An arginine on one of the target's helices met the starting nanobody's CDR3 loop in three ways: through a tyrosine, an aspartate and the backbone. The target was a Cullin N-terminal domain-containing protein from green plants.

Target sequence: MTTHERKTVDLEEGWAFMQKGITKLKNILEGKPEPQFSSEDYMMLYTTIYNMCTQKPPHDYSQQLYDKYRESFEEYISSMVLPSLREKHDEFMLRELVKRWSNHKVMVRWLSRFFHYLDRYFISRRSLLALREVGLSCFRDLVRNQRESKKCSHFLART

Starting nanobody: QVQLVESGGGLVRPGGSLRLSCAASGSSIIYMEMGWYRQAPGKQRELVARIFIPGRTDYADSVKGRFTISRDNAKNAVYLQMNSLKPEDTAVYYCNAYDILSDEGDYWGQGTQVTVSS

Structures and outcomes alike were computed, with nothing measured in a laboratory. Numbering ran sequentially along each chain, without an antibody scheme. Each round made replacements in the template, the best design up to that point, and was compared with it.

## Round 1: The middle of CDR3

The nanobody's isoleucine 100 went to valine, leucine 101 to threonine and aspartate 103 to threonine. Ile100 had touched target Tyr46, Leu101 had touched target Ser39 and Tyr42, and Asp103 had formed salt bridges with target Arg109 and Arg113.

In the model, the change seemed to help, and it became the template. Val100 and Thr101 kept the same partners, while Thr103 gave up the salt bridges and rested against target Arg109 and Trp110. That spot may have suited an uncharged residue, though no replacement was isolated.

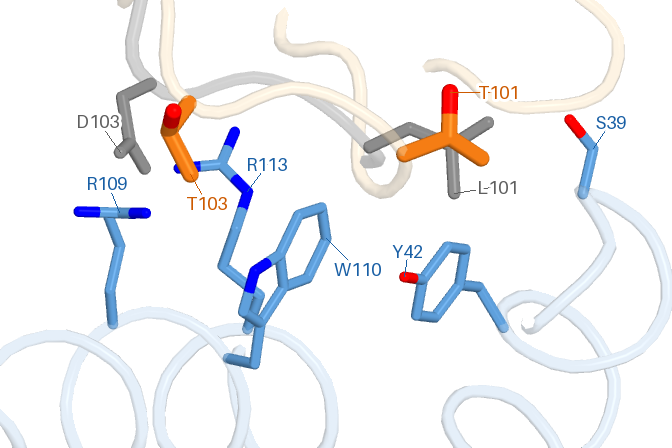
Aspartate 103 to threonine and leucine 101 to threonine near target Tyr42, Arg109, Trp110 and Arg113, with old side chains gray, new ones orange and target residues blue. These views use one predicted model apiece and draw its polar contacts as dashes; the text counts only contacts that most of the models share.

## Round 2: Position 33

In CDR1, glutamate 33 went to tryptophan. It had hydrogen-bonded to target His116 and formed a salt bridge with target Arg120.

The replacement sharply weakened predicted binding and was dropped. The model could no longer place the nanobody reliably, probably because a bulky, neutral ring had displaced a well-paired acid.

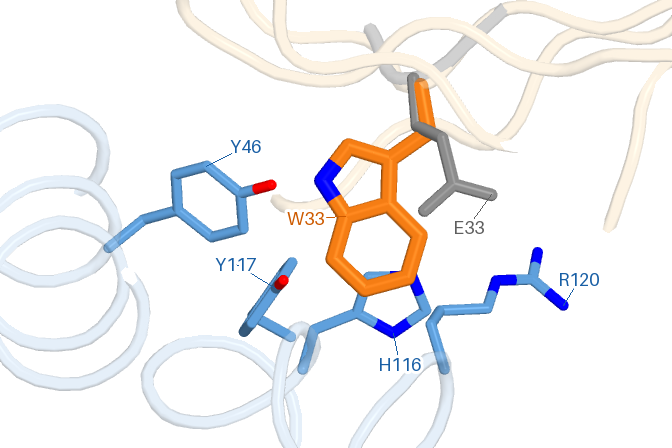
Glutamate 33 to tryptophan, overlaid on the template's pose near target His116 and Arg120.

## Round 3: Positions 31, 99 and 101

Tyrosine 31 went to phenylalanine, aspartate 99 to alanine and threonine 101 to arginine. Tyr31 had touched target Ser39 and Met43 and hydrogen-bonded to Glu40. Asp99's backbone had bonded to target Arg113, and Thr101 had touched target Ser39 and Tyr42.

The computed verdict was much weaker binding, so the template stayed. No dependable complex emerged. Losing the tyrosine hydroxyl or crowding position 101 could have contributed.

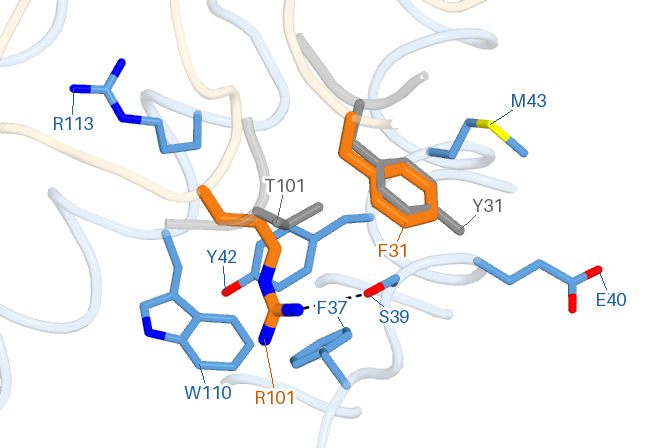
Threonine 101 to arginine and tyrosine 31 to phenylalanine near target Ser39, Glu40, Tyr42 and Met43.

## Round 4: Positions 98 and 103

Tyrosine 98 went to glutamate and threonine 103 to isoleucine. Tyr98 had hydrogen-bonded to target Arg113 and leaned on His116, while Thr103 had touched target Arg109 and Trp110.

Taken together, the replacements appeared to favor predicted binding, and both were carried forward. Glu98 formed salt bridges with target Arg113 and Arg120 and a hydrogen bond with His116. Ile103 kept the same neighbors. An acid plausibly suited the basic patch and a hydrocarbon the tryptophan, but their shares were unknown.

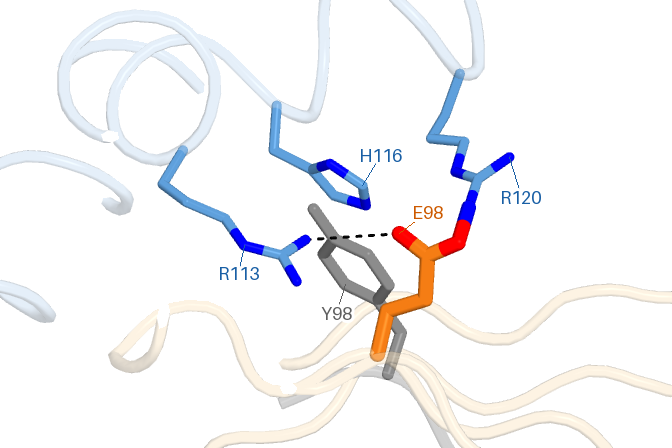
Tyrosine 98 to glutamate near target Arg113, His116 and Arg120.

## Round 5: Position 101

Threonine 101, beside target Ser39 and Tyr42, went back to leucine.

As far as modelled binding went, this was strongly detrimental, and threonine stayed. Leu101 touched only target Tyr42, while Val100 lost target Tyr46 and Ile103 lost target Trp110. The larger side chain may have shifted the loop in this particular template.

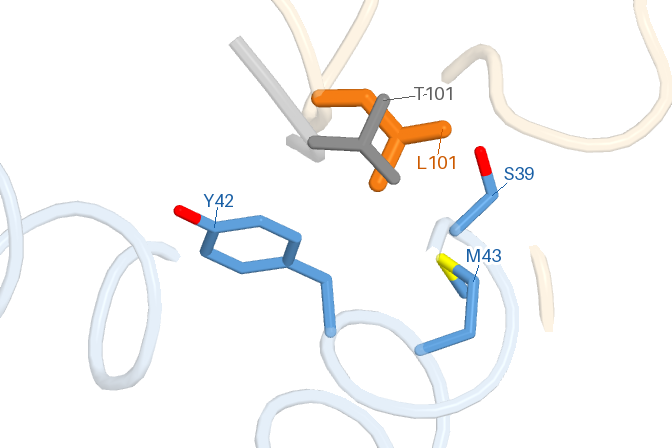
Threonine 101 to leucine near target Ser39, Tyr42 and Met43.

## Round 6: Positions 31 and 54

Tyrosine 31 went to glutamine and, in CDR2, proline 54 to leucine. Tyr31 had covered target Ser39 and Met43, and Pro54 had nestled against target Tyr46 and Tyr50.

The change seemed to hurt predicted binding and was discarded. Gln31 only grazed target Met43, Leu54 kept only target Tyr50, and Glu33 lost its bond to target His116. New contacts elsewhere apparently did not make up for the two rings.

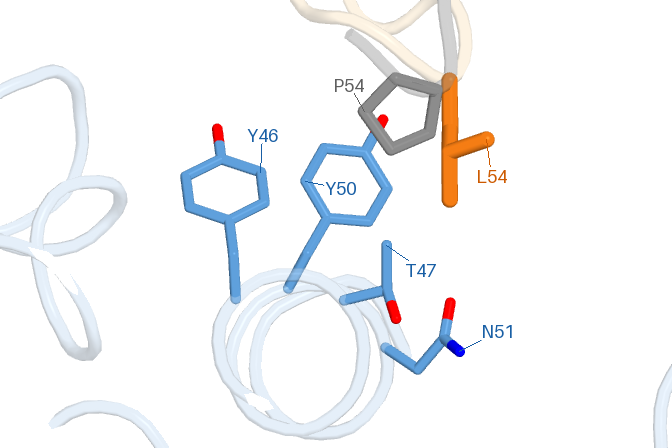
Proline 54 to leucine near target Tyr46 and Tyr50.

## Round 7: Three acids

Glutamate 33 went to lysine, glutamate 98 to leucine and aspartate 99 to isoleucine. The glutamates had engaged target His116 and Arg120, while Glu98 and the backbone of Asp99 had held target Arg113.

The replacements greatly weakened computed binding and were not kept. The binding position became uncertain, plausibly because the target's arginines had lost their acidic partners and now faced a lysine.

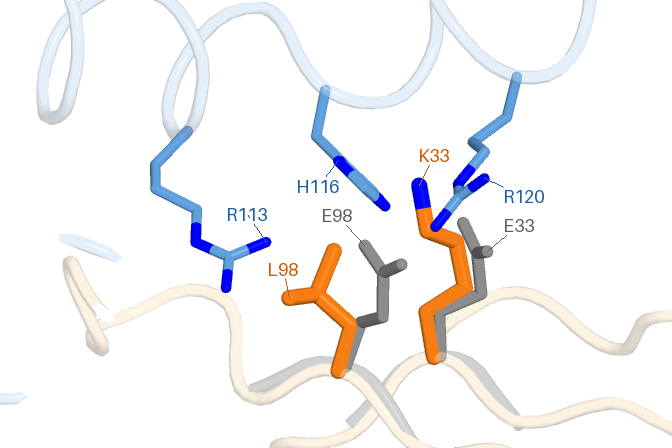
Glutamate 98 to leucine and glutamate 33 to lysine, overlaid on the template's pose near target Arg113, His116 and Arg120.

## Round 8: Positions 33 and 54

Glutamate 33, partner of target His116 and Arg120, went to tyrosine. Proline 54, against target Tyr46 and Tyr50, went to arginine.

The model's guess was far weaker binding, and the template stood. No trustworthy arrangement was found. The result echoed the earlier aromatic at position 33, although Arg54 could also have been responsible.

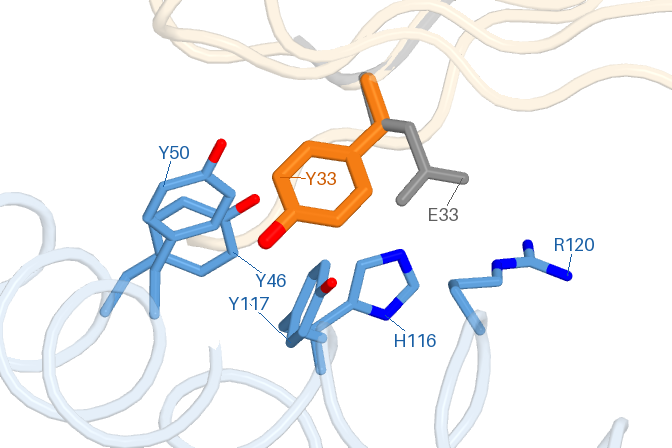
Glutamate 33 to tyrosine, overlaid on the template's pose near target Tyr46, His116 and Arg120.

## Round 9: Positions 52 and 56

In CDR2, phenylalanine 52 went to arginine and arginine 56 to lysine. Phe52 had sat among target Tyr50, Tyr117, Arg120 and Tyr121. Arg56 had hydrogen-bonded to all three tyrosines, reaching Tyr50 through a backbone bond, and touched target Thr54.

Together, these appeared to strongly disfavor predicted binding and were dropped. The model settled on no clear complex. Arg52 probably brought positive charge too near target Arg120, and lysine offered fewer hydrogen-bonding options than arginine.

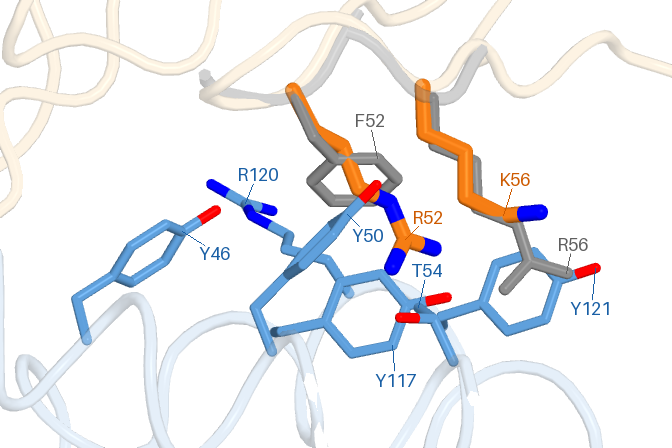
Arginine 56 to lysine and phenylalanine 52 to arginine, overlaid on the template's pose near target Tyr50, Tyr117, Arg120 and Tyr121.

## Round 10: Positions 31 and 101

Tyrosine 31 went to leucine and threonine 101 to isoleucine. Both had touched target Ser39, with Tyr31 also meeting Met43 and Thr101 meeting Tyr42.

For computed binding, the pair was severely detrimental and was set aside. With the docking uncertain, no contacts explained which replacement mattered.

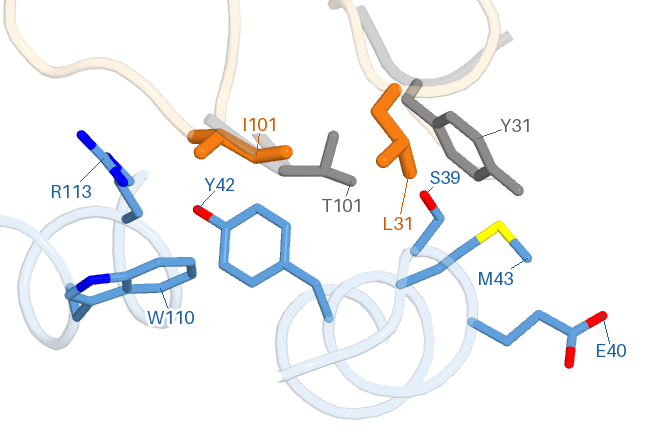
Threonine 101 to isoleucine and tyrosine 31 to leucine near target Ser39, Tyr42 and Met43.

## Round 11: Position 31

Tyrosine 31, lying over target Ser39 and Met43, went to leucine alone.

The change seemed to hurt predicted binding badly, so tyrosine stayed. The nanobody again lacked a reliable placement, showing that Leu31 alone could account for the previous result. Leucine probably could not reproduce tyrosine's flat, hydroxyl-tipped surface.

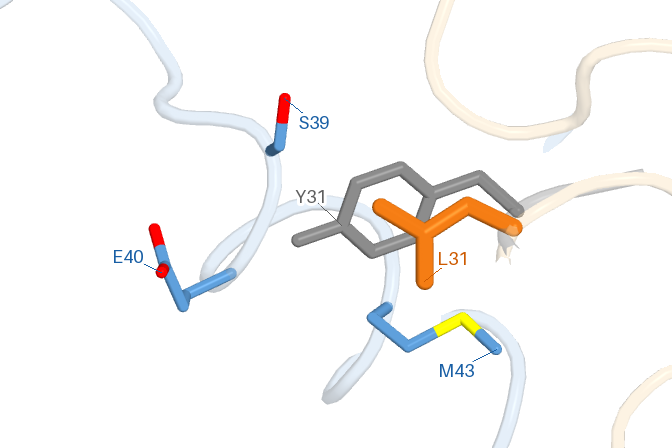
Tyrosine 31 to leucine near target Ser39, Glu40 and Met43.

## Round 12: Positions 33 and 54 again

Glutamate 33 and proline 54 each went to leucine. Glu33 had engaged target His116 and Arg120, and Pro54 target Tyr46 and Tyr50.

The pair markedly weakened modelled binding and was rejected. No credible complex formed. Since one had survived with Leu54 in round 6, suspicion fell mainly on losing the acid.

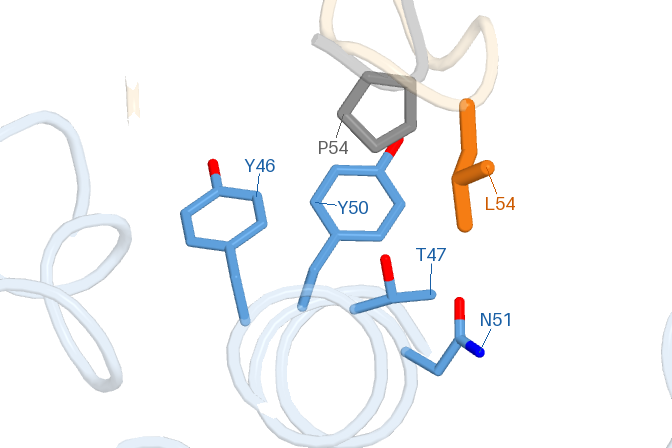
Proline 54 to leucine near target Tyr46, Thr47 and Tyr50.

## Round 13: Three CDR2 positions

Phenylalanine 52 went to valine, proline 54 to leucine and arginine 56 to tyrosine. Between them, the old residues had touched target Tyr46, Tyr50, Thr54, Tyr117, Arg120 and Tyr121.

The prediction was much weaker binding, leaving the template unchanged. The model could not dock this variant with confidence, perhaps because so much of the surface facing the tyrosines changed at once.

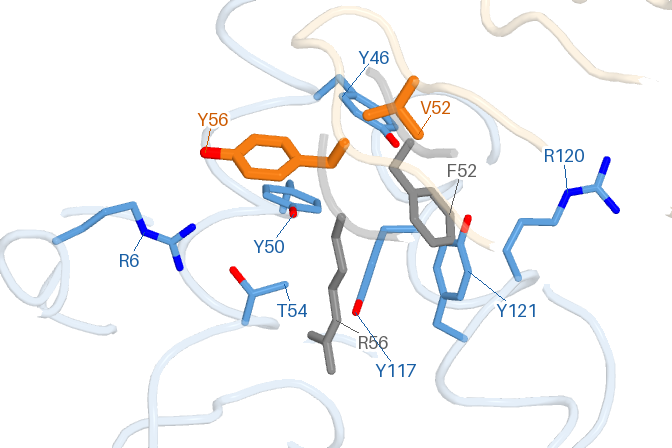
Arginine 56 to tyrosine and phenylalanine 52 to valine near target Tyr50, Tyr117 and Tyr121.

## Round 14: Position 99

Aspartate 99 went to serine. Its contact had been a backbone hydrogen bond to target Arg113.

Taken on its own, the replacement appeared to favor predicted binding, and it joined the template. The backbone bond persisted, Glu98 settled against target Arg113, and the nanobody's Asp58 lost touch with target Tyr121. These contacts did not clearly explain the gain, which may have come from loop shape.

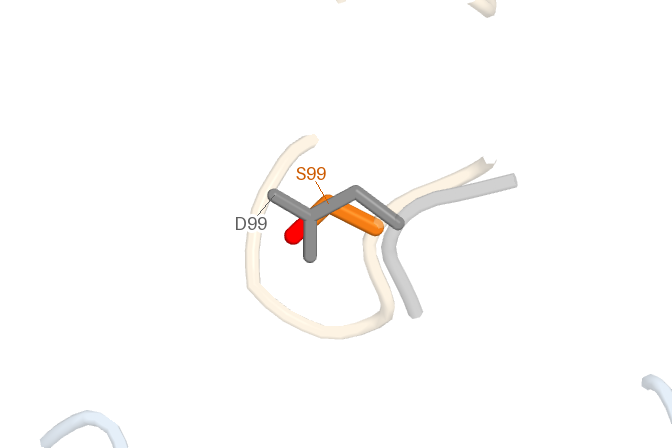
Aspartate 99 to serine, with no target residue close enough to draw.

## Round 15: Positions 52, 54 and 102

Phenylalanine 52 and proline 54 each went to isoleucine, and serine 102 to threonine. Phe52 had touched target Tyr50, Tyr117 and Arg120, and Pro54 target Tyr46 and Tyr50. Ser102 had made a backbone bond to target Arg113.

In terms of predicted binding, the set was highly detrimental and was dropped. No convincing placement remained. All three new side chains branched next to the backbone, which may have strained the loops.

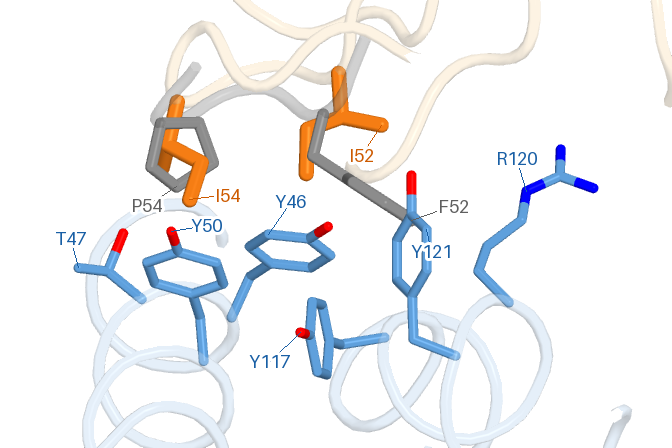
Phenylalanine 52 and proline 54 to isoleucine near target Tyr46, Tyr50, Tyr117 and Arg120.

## Round 16: Positions 50 and 52

The nanobody's arginine 50 went to phenylalanine and phenylalanine 52 to leucine. Arg50 had pressed against the like-charged target Arg120, and Phe52 had touched target Tyr50, Tyr117 and Arg120.

The change seemed to help computed binding and became the template. Phe50 lay against target Arg120 and Tyr121, and Leu52 against target Tyr50, Tyr117 and Tyr121. The nanobody's Asp58 and the backbone of Thr57 also reached target Tyr121, though Glu98 lost its salt bridge to target Arg120. Relieving repulsion was a likely benefit, but neither replacement was tested alone.

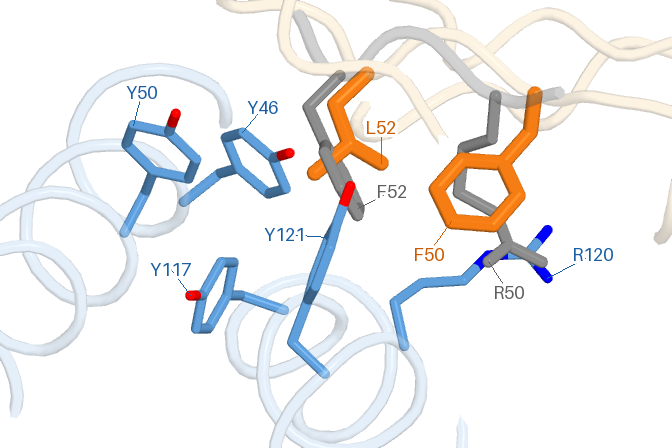
Phenylalanine 52 to leucine and arginine 50 to phenylalanine near target Tyr50, Tyr117, Arg120 and Tyr121.

## Round 17: Positions 33 and 101

Glutamate 33, partner of target His116 and Arg120, went to aspartate. Threonine 101, beside target Ser39 and Tyr42, went to leucine.

The pair had essentially no effect on predicted binding, so the template stayed. The shorter Asp33 lost the salt bridge but hydrogen-bonded to target Tyr46 and His116. Leu101 kept both neighbors, Val100 gained target Met43 and Phe114, and Gly105 added a backbone bond to target Arg113. Leucine's cost in round 5 therefore seemed to depend on its surroundings.

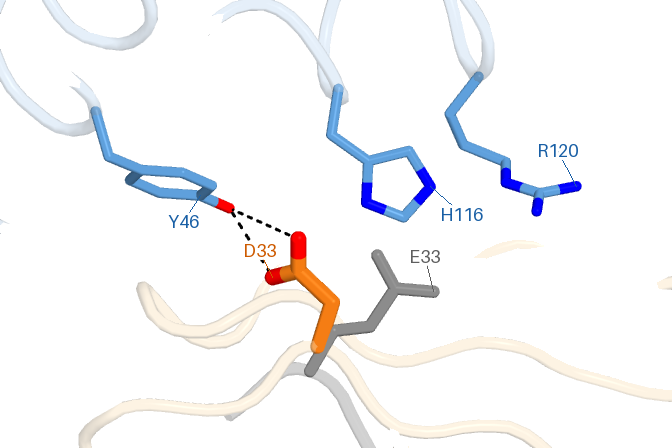
Glutamate 33 to aspartate near target Tyr46, His116 and Arg120.

## What the predictions favored

The best design came from round 16 and carried Phe50, Leu52, Glu98, Ser99, Val100, Thr101 and Ile103. Its interface was modelled confidently, with predicted binding far better than at the start.

Final nanobody: QVQLVESGGGLVRPGGSLRLSCAASGSSIIYMEMGWYRQAPGKQRELVAFILIPGRTDYADSVKGRFTISRDNAKNAVYLQMNSLKPEDTAVYYCNAESVTSIEGDYWGQGTQVTVSS

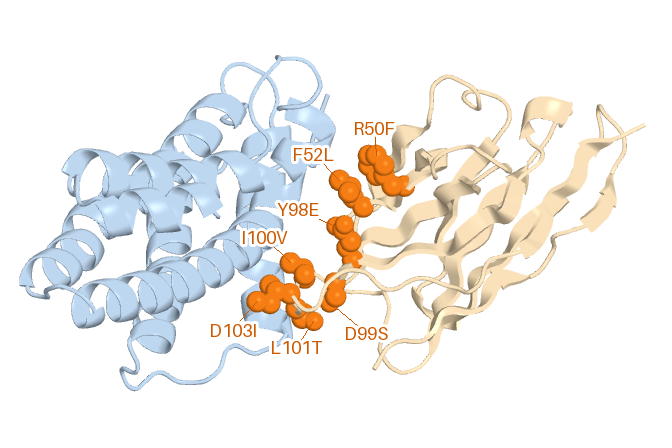
The final complex, with the target pale blue, the nanobody pale orange and side chains that differ from the start as orange spheres.

Facing target Arg113, His116 and Arg120, the predictions favored acids at nanobody positions 33 and 98, supported by backbone bonds from positions 99 and 102 to Arg113. Against the target's tyrosines 46, 50, 117 and 121, they favored nonpolar Phe50, Leu52, Ile53 and Pro54, with Arg56 supplying a hydrogen bond.

Elsewhere, they favored nanobody Tyr31 over target Ser39 and Met43, compact Ser99, Val100 and Thr101 in CDR3, and hydrophobic Ile103 against target Arg109 and Trp110.

They argued against removing the acid at position 33, replacing Tyr31, and bringing positive charge near target Arg120. Every variant lacking Pro54 or Arg56 also fared worse in the model, although those residues were only ever changed alongside others.